# Tuning a minibinder against the enamine deaminase RidA

The surface this binder covers is mostly helical. Alanine, glycine, valine and tyrosine offer places for nonpolar packing, interspersed with polar and charged side chains, many of them acidic, and loops complete the site. It belongs to RidA, an actinomycete enamine deaminase of the YjgF/YER057c/UK114 family.

Target sequence: MSTGVRLVRNHELSQTVQYAYASVADVPVRAIWAAGACPLDAEGKTVAVGDIAGQTHRTMQNLVAALESAGASLTDVTKTTVYVASSHQSDLVEAWEVYREYMGAHDVPSTLLGVAALGYDDQLVEVEAVAVITGENTGPASS

The minibinder has 92 residues and meets this surface with four strands and their loops.

Starting sequence: GIRSVYLAVIFTDARGRIPLSFFASTKSASADARGLPVSPRAEALMAELARLVRDGAPDAEIQRVAQQLVDAVKAQAPGLRVRVLLRRVRDD

The predicted pose of the binder on its target:
Amino acid sequence: MSTGVRLVRNHELSQTVQYAYASVADVPVRAIWAAGACPLDAEGKTVAVGDIAGQTHRTMQNLVAALESAGASLTDVTKTTVYVASSHQSDLVEAWEVYREYMGAHDVPSTLLGVAALGYDDQLVEVEAVAVITGENTGPASS
Amino acid sequence: GIRSVYLAVIFTDARGRIPLSFFASTKSASADARGLPVSPRAEALMAELARLVRDGAPDAEIQRVAQQLVDAVKAQAPGLRVRVLLRRVRDD
Repeated sequence: MSTGVRLVRNHELSQTVQYAYASVADVPVRAIWAAGACPLDAEGKTVAVGDIAGQTHRTMQNLVAALESAGASLTDVTKTTVYVASSHQSDLVEAWEVYREYMGAHDVPSTLLGVAALGYDDQLVEVEAVAVITGENTGPASS
Repeated sequence: GIRSVYLAVIFTDARGRIPLSFFASTKSASADARGLPVSPRAEALMAELARLVRDGAPDAEIQRVAQQLVDAVKAQAPGLRVRVLLRRVRDD
């Protein structure tokens, strides 16, 4: 978790959820809006066809790569949305379990949705993230 | 229906980067290495894990070989933390 960013809990809300209810940056930040990561290979082909867990794994790898290109890592993420092309909650849970293994203790605010379809052929999973970077390079005096 | 088995092995550094991850299921396997060369021993263990998971081997056998992979990678890069997820999922 970046310095000056905190996860918000609320004792009047359910304590059983696997995410914080909000992330708050109390300092100036460089903000990153990552495109929804998809389980594509370098040629743009969906991999792990029919395999929700495998597609979640590749999606998280692609998200990590995108964040790194923007100078961030998963510990800089402040919000995620996980999309699963399914109407079955067990499929959503399968994707969520792999997603959570990537995030580890970093239980940022998150939304998990079943959707009718995603944008690429055979695509079952997509993960969209917002990240922030704090520190000297984000302050007004750094220019 | 046919059971799904999957294994994820995720190595993180102190800065939250993921220098190496490995995934295997009954349907697919892949590794992603970002700044950590995969040693020949780690490659062999990943290939063995892919076969064990594809073939639906017992959890204990998969975990034993996964631990050998963890040990091999940590010998190369001792500062990494690891998370291992092994699940058997009923196919509906």

All structures and binding effects here are computed, and it would take experiments to confirm them. Each variant is built from, and compared with, the working design, meaning the best one so far.

## Ile10Leu + Ile18Thr

Q: Binder Ile10 rests against target Glu101 and Tyr102, and binder Ile18 also meets Tyr102. What do leucine and threonine do in their places?

A: The variant is predicted to bind more weakly. Leu10 only grazes target His57 and Tyr102, and Thr18 has no lasting contact. Poorer nonpolar cover for the tyrosine is a likely cause.

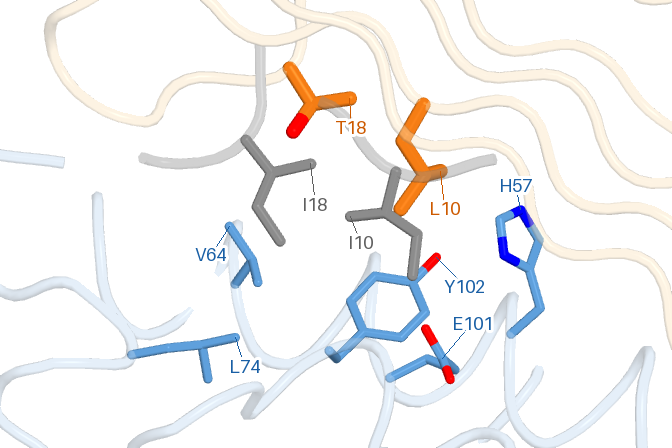
Ile10Leu + Ile18Thr, with old side chains gray, new ones orange and target residues, including Glu101 and Tyr102, blue. These views use one predicted model apiece and draw its polar contacts as dashes; the discussion ignores those that don't recur across predictions.

## Asp32Val + Asp92Ser

Q: Binder Asp32 lies against target Gln61, while the terminal Asp92 has no regular partner. What follows from removing both charges?

A: Predicted binding is essentially unchanged, and the starting design stays. Val32 still meets Gln61 and Ser92 remains free, suggesting that neither charge is essential.

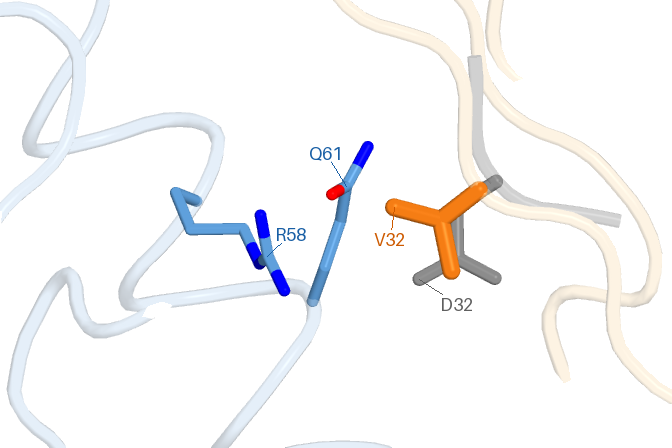
Asp32Val beside target Arg58 and Gln61.

## Tyr6Pro + Arg83Glu

Q: Binder Tyr6 touches target Ala53, Glu94 and Val98 and hydrogen-bonds to Glu97. Binder Arg83 bonds to the backbone of target Glu101 and Tyr102. How do proline and glutamate compare?

A: Predicted binding is greatly reduced, and the binder cannot be placed reliably. Proline may disrupt the first strand, and glutamate cannot donate arginine's hydrogen bonds, so either could be responsible.

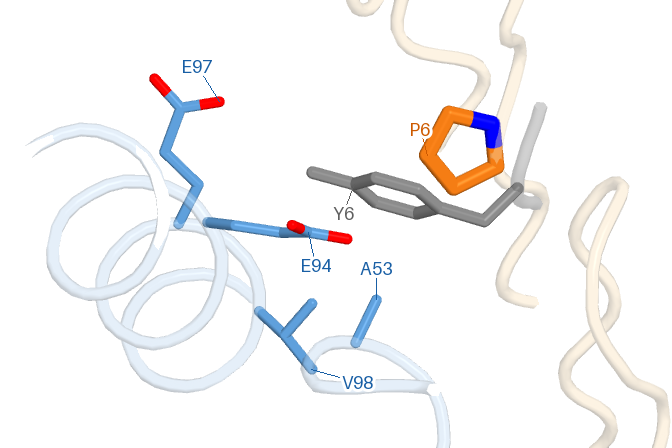
Tyr6Pro with target Ala53, Glu94, Glu97 and Val98.

## Ala8Leu + Ile18Val

Q: Binder Ala8, on the first strand, makes no consistent contact, and loop residue Ile18 touches target Tyr102. What if the first grows and the second shrinks?

A: This variant is predicted to bind more tightly and becomes the working design. Leu8 reaches target Val98, Glu101 and Tyr102, Val18 settles against target Val64, and binder Val89 picks up target Glu94. Leucine plausibly fills space that alanine leaves empty, though neither change is tested alone.

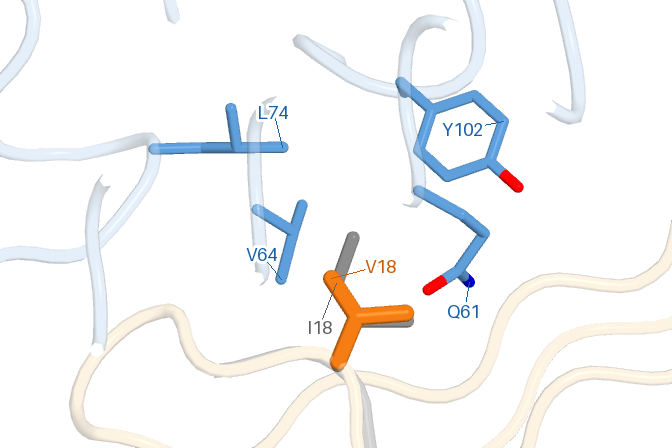
Ile18Val among target Gln61, Val64, Leu74 and Tyr102.

## Ser28Thr + Ala44Arg

Q: Binder Ser28 touches target Ala48 and hydrogen-bonds to Asp51, while Ala44, in a binder helix, makes no stable contact. Do larger side chains matter here?

A: The pair is predicted to be harmless but no real help, and is not kept. Thr28 retains a hydroxyl and the same contacts, and Arg44 does not engage the target.

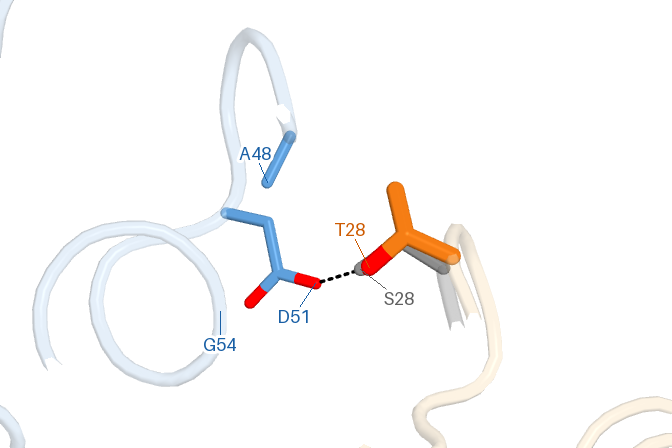
Ser28Thr near target Ala48, Asp51 and Gly54.

## Asp32Glu + Arg34Asn

Q: In the working design, binder Asp32 contacts target His57 and Gln61 and forms a salt bridge with Arg58. Binder Arg34 touches target Ala65 and pairs with Glu68. How does this third strand respond to glutamate and asparagine?

A: Predicted binding stays about level, so the working design stands. Glu32 keeps the Arg58 bridge and Asn34 hydrogen-bonds to Glu68. One set of polar contacts seems to substitute for another.

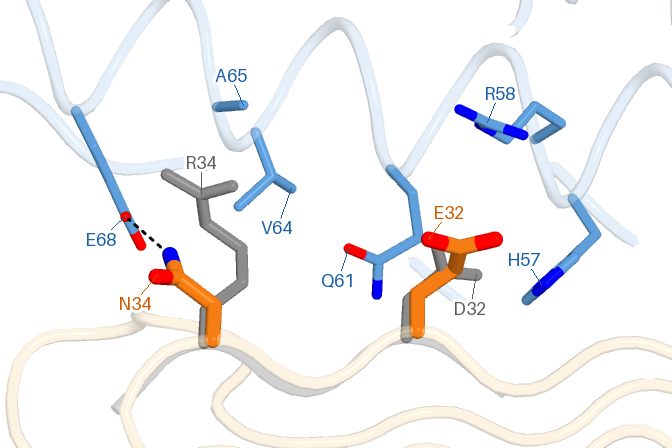
Asp32Glu + Arg34Asn with target Arg58, Gln61 and Glu68.

## Arg17Pro + Phe22Trp

Q: Binder Arg17 brushes target Glu68 and Ser73, and binder Phe22 skims target His57. What happens with proline in the loop and a larger ring on the second strand?

A: The combination is computed to be strongly unfavorable, with no dependable bound arrangement. Such faint original contacts do not explain this, though the changes might distort the binder itself.

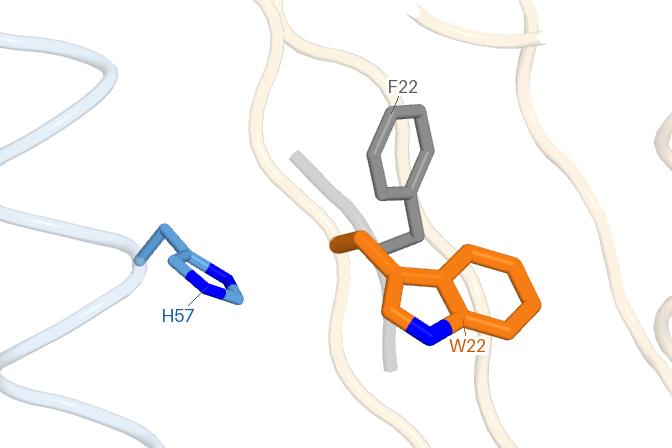
Phe22Trp near target His57, with the variant laid onto the earlier design's pose.

## Tyr6His + Arg17Val

Q: Binder Tyr6 now sits against target Ala53 and Val98, with binder Arg17 at the fringe near target Glu68 and Ser73. How do the smaller histidine and valine fare?

A: Predicted binding is reduced. His6 keeps Ala53 but loses Val98, while Val17 is as peripheral as arginine was. Lost packing at position 6 is a plausible cause, although valine could also affect the loop.

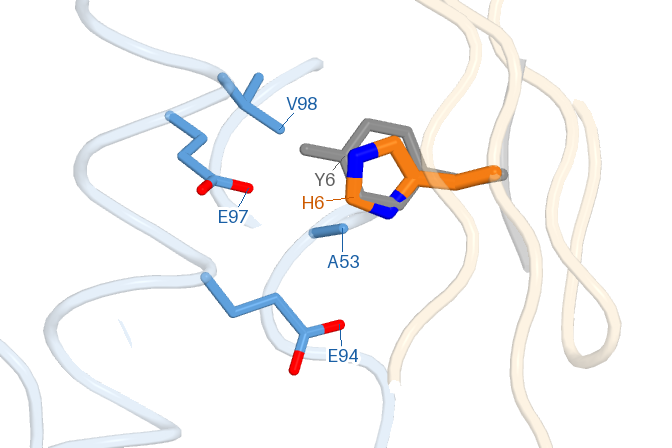
Tyr6His with target Ala53, Glu94, Glu97 and Val98.

## Phe23Ile + Arg34Lys

Q: Binder Phe23 spreads over target Asp51, Ala53, Gly54 and His57, and binder Arg34 meets target Ala65 and Glu68. What comes of changes that keep one nonpolar and the other positive?

A: Together they are predicted to be harmful. Ile23 reaches only Ala53 and His57, and Lys34 has no persistent partner. A flat ring probably suits the shallow surface at Gly54 better than a branched chain does, though the lost salt bridge may also count.

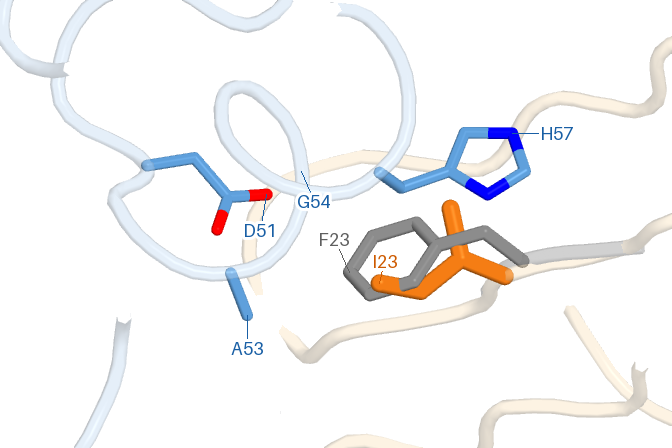
Phe23Ile over target Asp51, Ala53, Gly54 and His57.

## Tyr6Arg + Leu8Gln

Q: Binder Tyr6 covers target Ala53 and Val98, and its neighbor Leu8 covers target Val98, Glu101 and Tyr102. What if both become more polar?

A: The variant is predicted to bind much more weakly. Arg6 forms salt bridges with target Glu94 and Glu97 but leaves Ala53, and Gln8 loses Tyr102. The new charge pairs apparently cannot make up for the nonpolar packing.

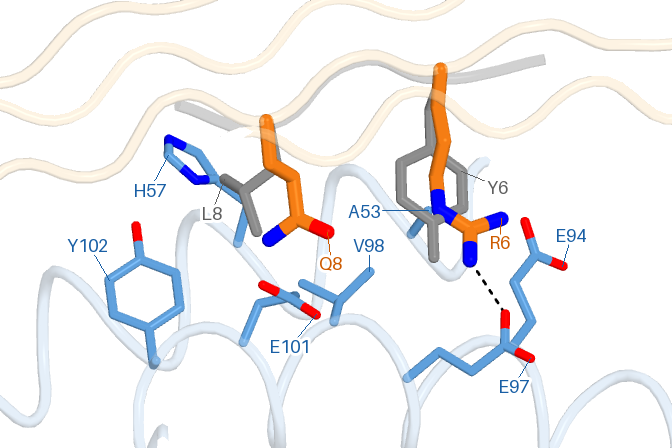
Tyr6Arg + Leu8Gln with target Glu94, Glu97, Val98 and Tyr102.

## Arg15Glu + Arg17Ile

Q: Binder Arg15 hydrogen-bonds through its backbone to target Ser73, and Arg17 lightly touches target Glu68 and Ser73. How does this loop do without the two arginines?

A: The result is computed to be unfavorable. Glu15 keeps the backbone bond and Ile17 leans on Glu68, but binder Leu8 loses target Val98. A more negative loop may be a poorer match for this acidic surface.

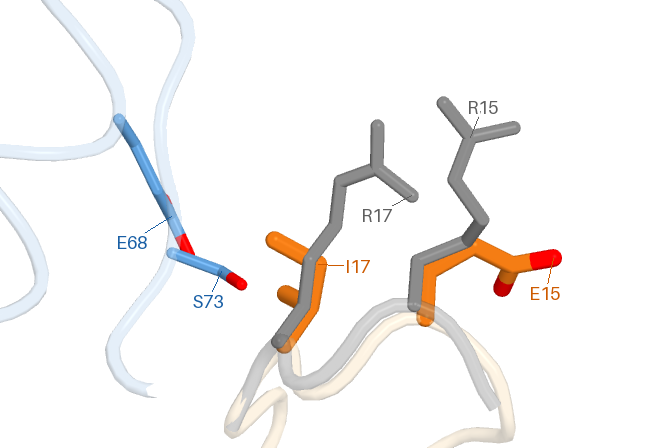
Arg15Glu + Arg17Ile beside target Glu68 and Ser73.

## Tyr6Arg + Leu85Arg

Q: Binder Tyr6 contacts target Ala53 and Val98, and Leu85, on the binder's fourth strand, contacts target Glu101. What do two arginines do among the nearby glutamates?

A: They reduce predicted binding. Arg6 bridges to target Glu94 and Glu97, and Arg85 to Glu101, but position 6 loses Val98, and binder Arg83 and Val89 lose packing too. Exposed salt bridges compete with water, which may be why they fail to compensate.

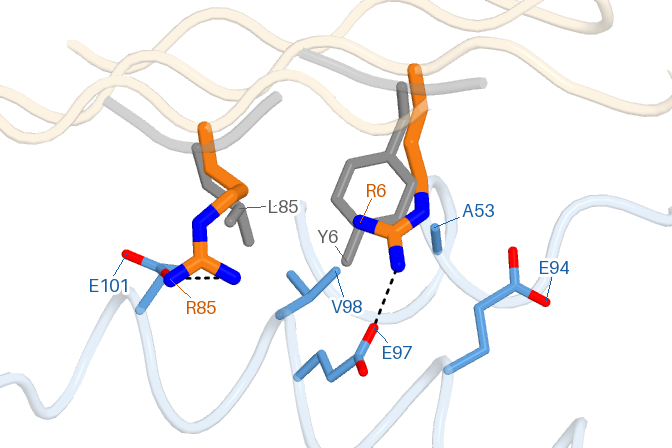
Tyr6Arg + Leu85Arg with target Glu94, Glu97, Val98 and Glu101.

## Gly16Trp + Val89Tyr

Q: Binder Gly16 just reaches target Ser73, Leu74 and Thr75, while binder Val89 rests on target Glu94. What is the effect of an aromatic ring at each?

A: Predicted binding falls sharply, and the binder's position becomes too uncertain to read contacts from. The rings may crowd the interface, or the loop may need glycine's flexibility.

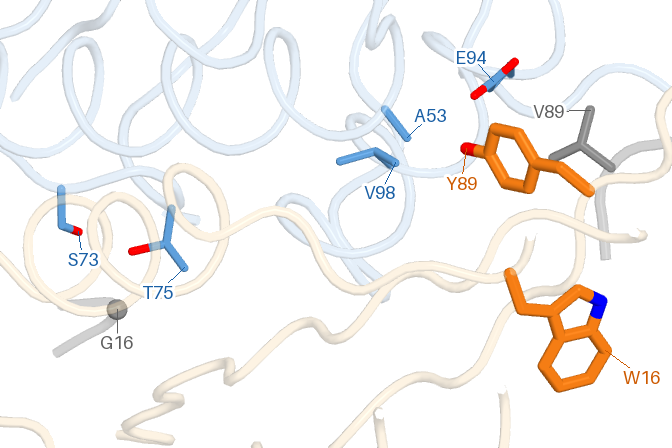
Gly16Trp + Val89Tyr laid onto the earlier design's pose, with target Ser73, Thr75 and Glu94.

## Arg17Pro + Lys27Ala

Q: Binder Arg17 grazes target Glu68 and Ser73. Binder Lys27 lies along target Asp51 and bonds to the backbone of Gly50. Where do proline and alanine lead?

A: The pair is predicted to be very harmful. Pro17 only brushes Ser73, Ala27 scarcely reaches Asp51, and binder Ser28 loses target Ala48 and Asp51. That loop's grip seems to loosen, but proline is also suspect, since both variants carrying Pro17 fare badly.

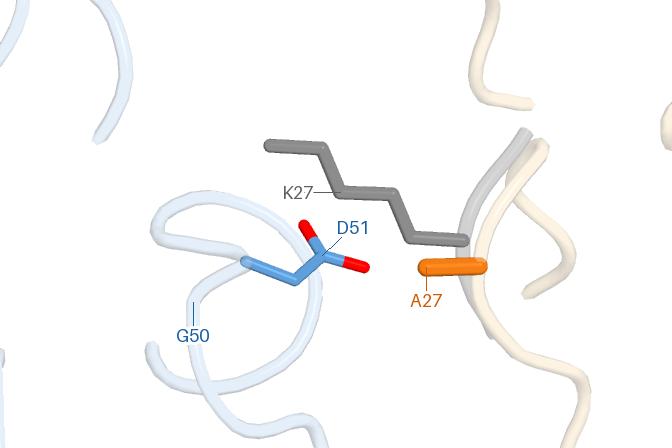
Lys27Ala beside target Gly50 and Asp51.

## Phe23Val + Arg87Lys

Q: Binder Phe23 covers target Asp51, Ala53, Gly54 and His57, and binder Arg87 pairs with target Glu97. How do valine and lysine compare?

A: This variant is predicted to bind far more weakly. Lys87 preserves the salt bridge, whereas Val23 loses Asp51 and Ala53. As with Ile23, the missing ring is the likely problem, though each comes with a second change.

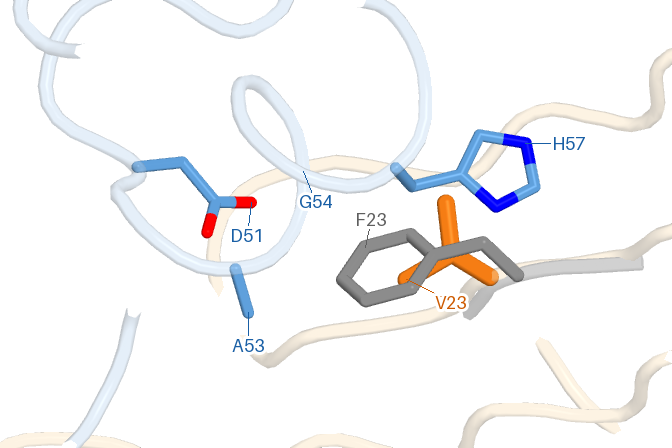
Phe23Val over target Asp51, Ala53, Gly54 and His57.

## Ser28Thr + Ala29Pro

Q: Binder Ser28 contacts target Ala48 and Asp51, and the adjacent Ala29 has no firm contact. What do threonine and proline do in this loop?

A: Predicted binding is improved, and both changes enter the working design. Thr28 keeps serine's contacts and Pro29 stays off the target. Binder Asp32 gains packing and a backbone hydrogen bond with target His57, while some contacts go, including binder Lys27's bond to target Gly50. Since the earlier Thr28 variant is neutral, proline may help by stiffening the loop, alone or together with threonine.

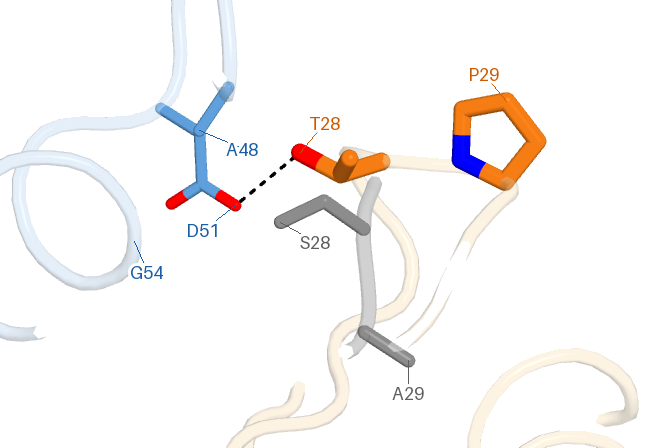
Ser28Thr + Ala29Pro near target Ala48, Asp51 and Gly54.

## Ser21Asn + Arg83Met

Q: Binder Ser21 hydrogen-bonds to target Gln61 and Tyr102. Binder Arg83 bonds to the backbone of target Glu101 and Tyr102 and touches Gly104. What happens with asparagine and methionine?

A: The changes are computed to be highly unfavorable, and no trustworthy complex emerges. Methionine cannot donate hydrogen bonds from its side chain to the end of the target helix, and asparagine may not fit serine's space.

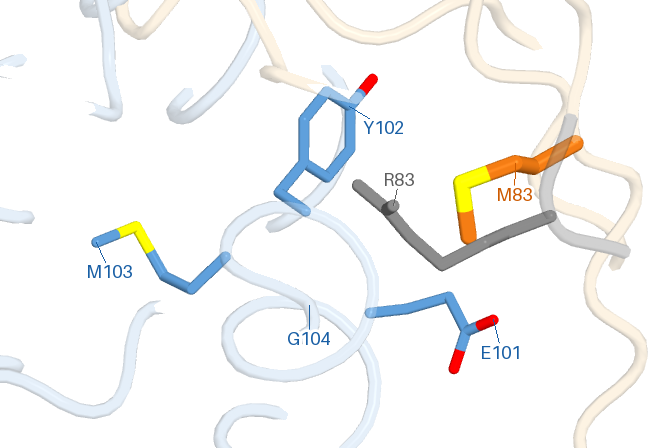
Arg83Met laid onto the earlier design's pose, with target Glu101, Tyr102, Met103 and Gly104.

## The design with Ala8Leu + Ile18Val + Ser28Thr + Ala29Pro

The best design overall carries these four changes. It is predicted to bind much more tightly than the start, with a confidently modelled interface.

Final sequence: GIRSVYLLVIFTDARGRVPLSFFASTKTPSADARGLPVSPRAEALMAELARLVRDGAPDAEIQRVAQQLVDAVKAQAPGLRVRVLLRRVRDD

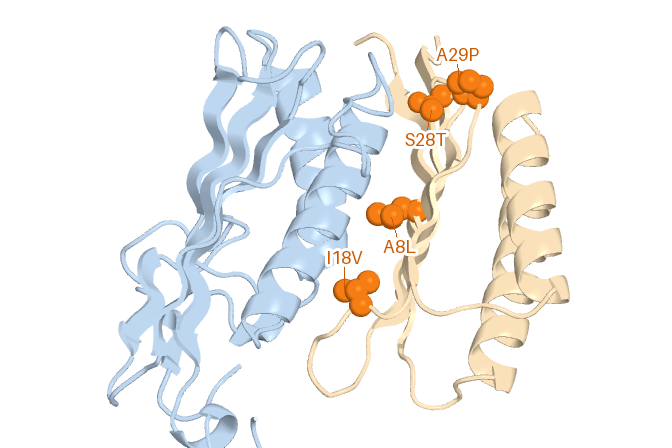
The whole final complex, with the target pale blue, the binder pale orange and side chains that differ from the start as orange spheres.

## What this target wants from a binder

The predictions favor nonpolar cover for target Ala53, Val98 and Tyr102, supplied by binder Tyr6, Leu8 and Ile10, with Val18 against target Val64. They also favor an aromatic ring at binder position 23, over target Gly54 and His57.

Around that core, the favored design has small hydroxyl side chains, with Ser21 facing target Gln61 and Tyr102, and Ser25 and Thr28 facing target Asp51. Binder Arg83 donates hydrogen bonds to a target helix end, Arg87 pairs with target Glu97, and Pro29 may steady its loop. Binder position 32 appears tolerant.

Because the changes come in pairs, these individual preferences remain inferences. Still, the predictions argue against shrinking the binder's rings at 6 and 23, placing proline at 6 or 17, adding bulk at 16 and 89 together, or replacing Arg83. Even on this glutamate-rich surface, they favor keeping nonpolar packing over trading it for extra salt bridges.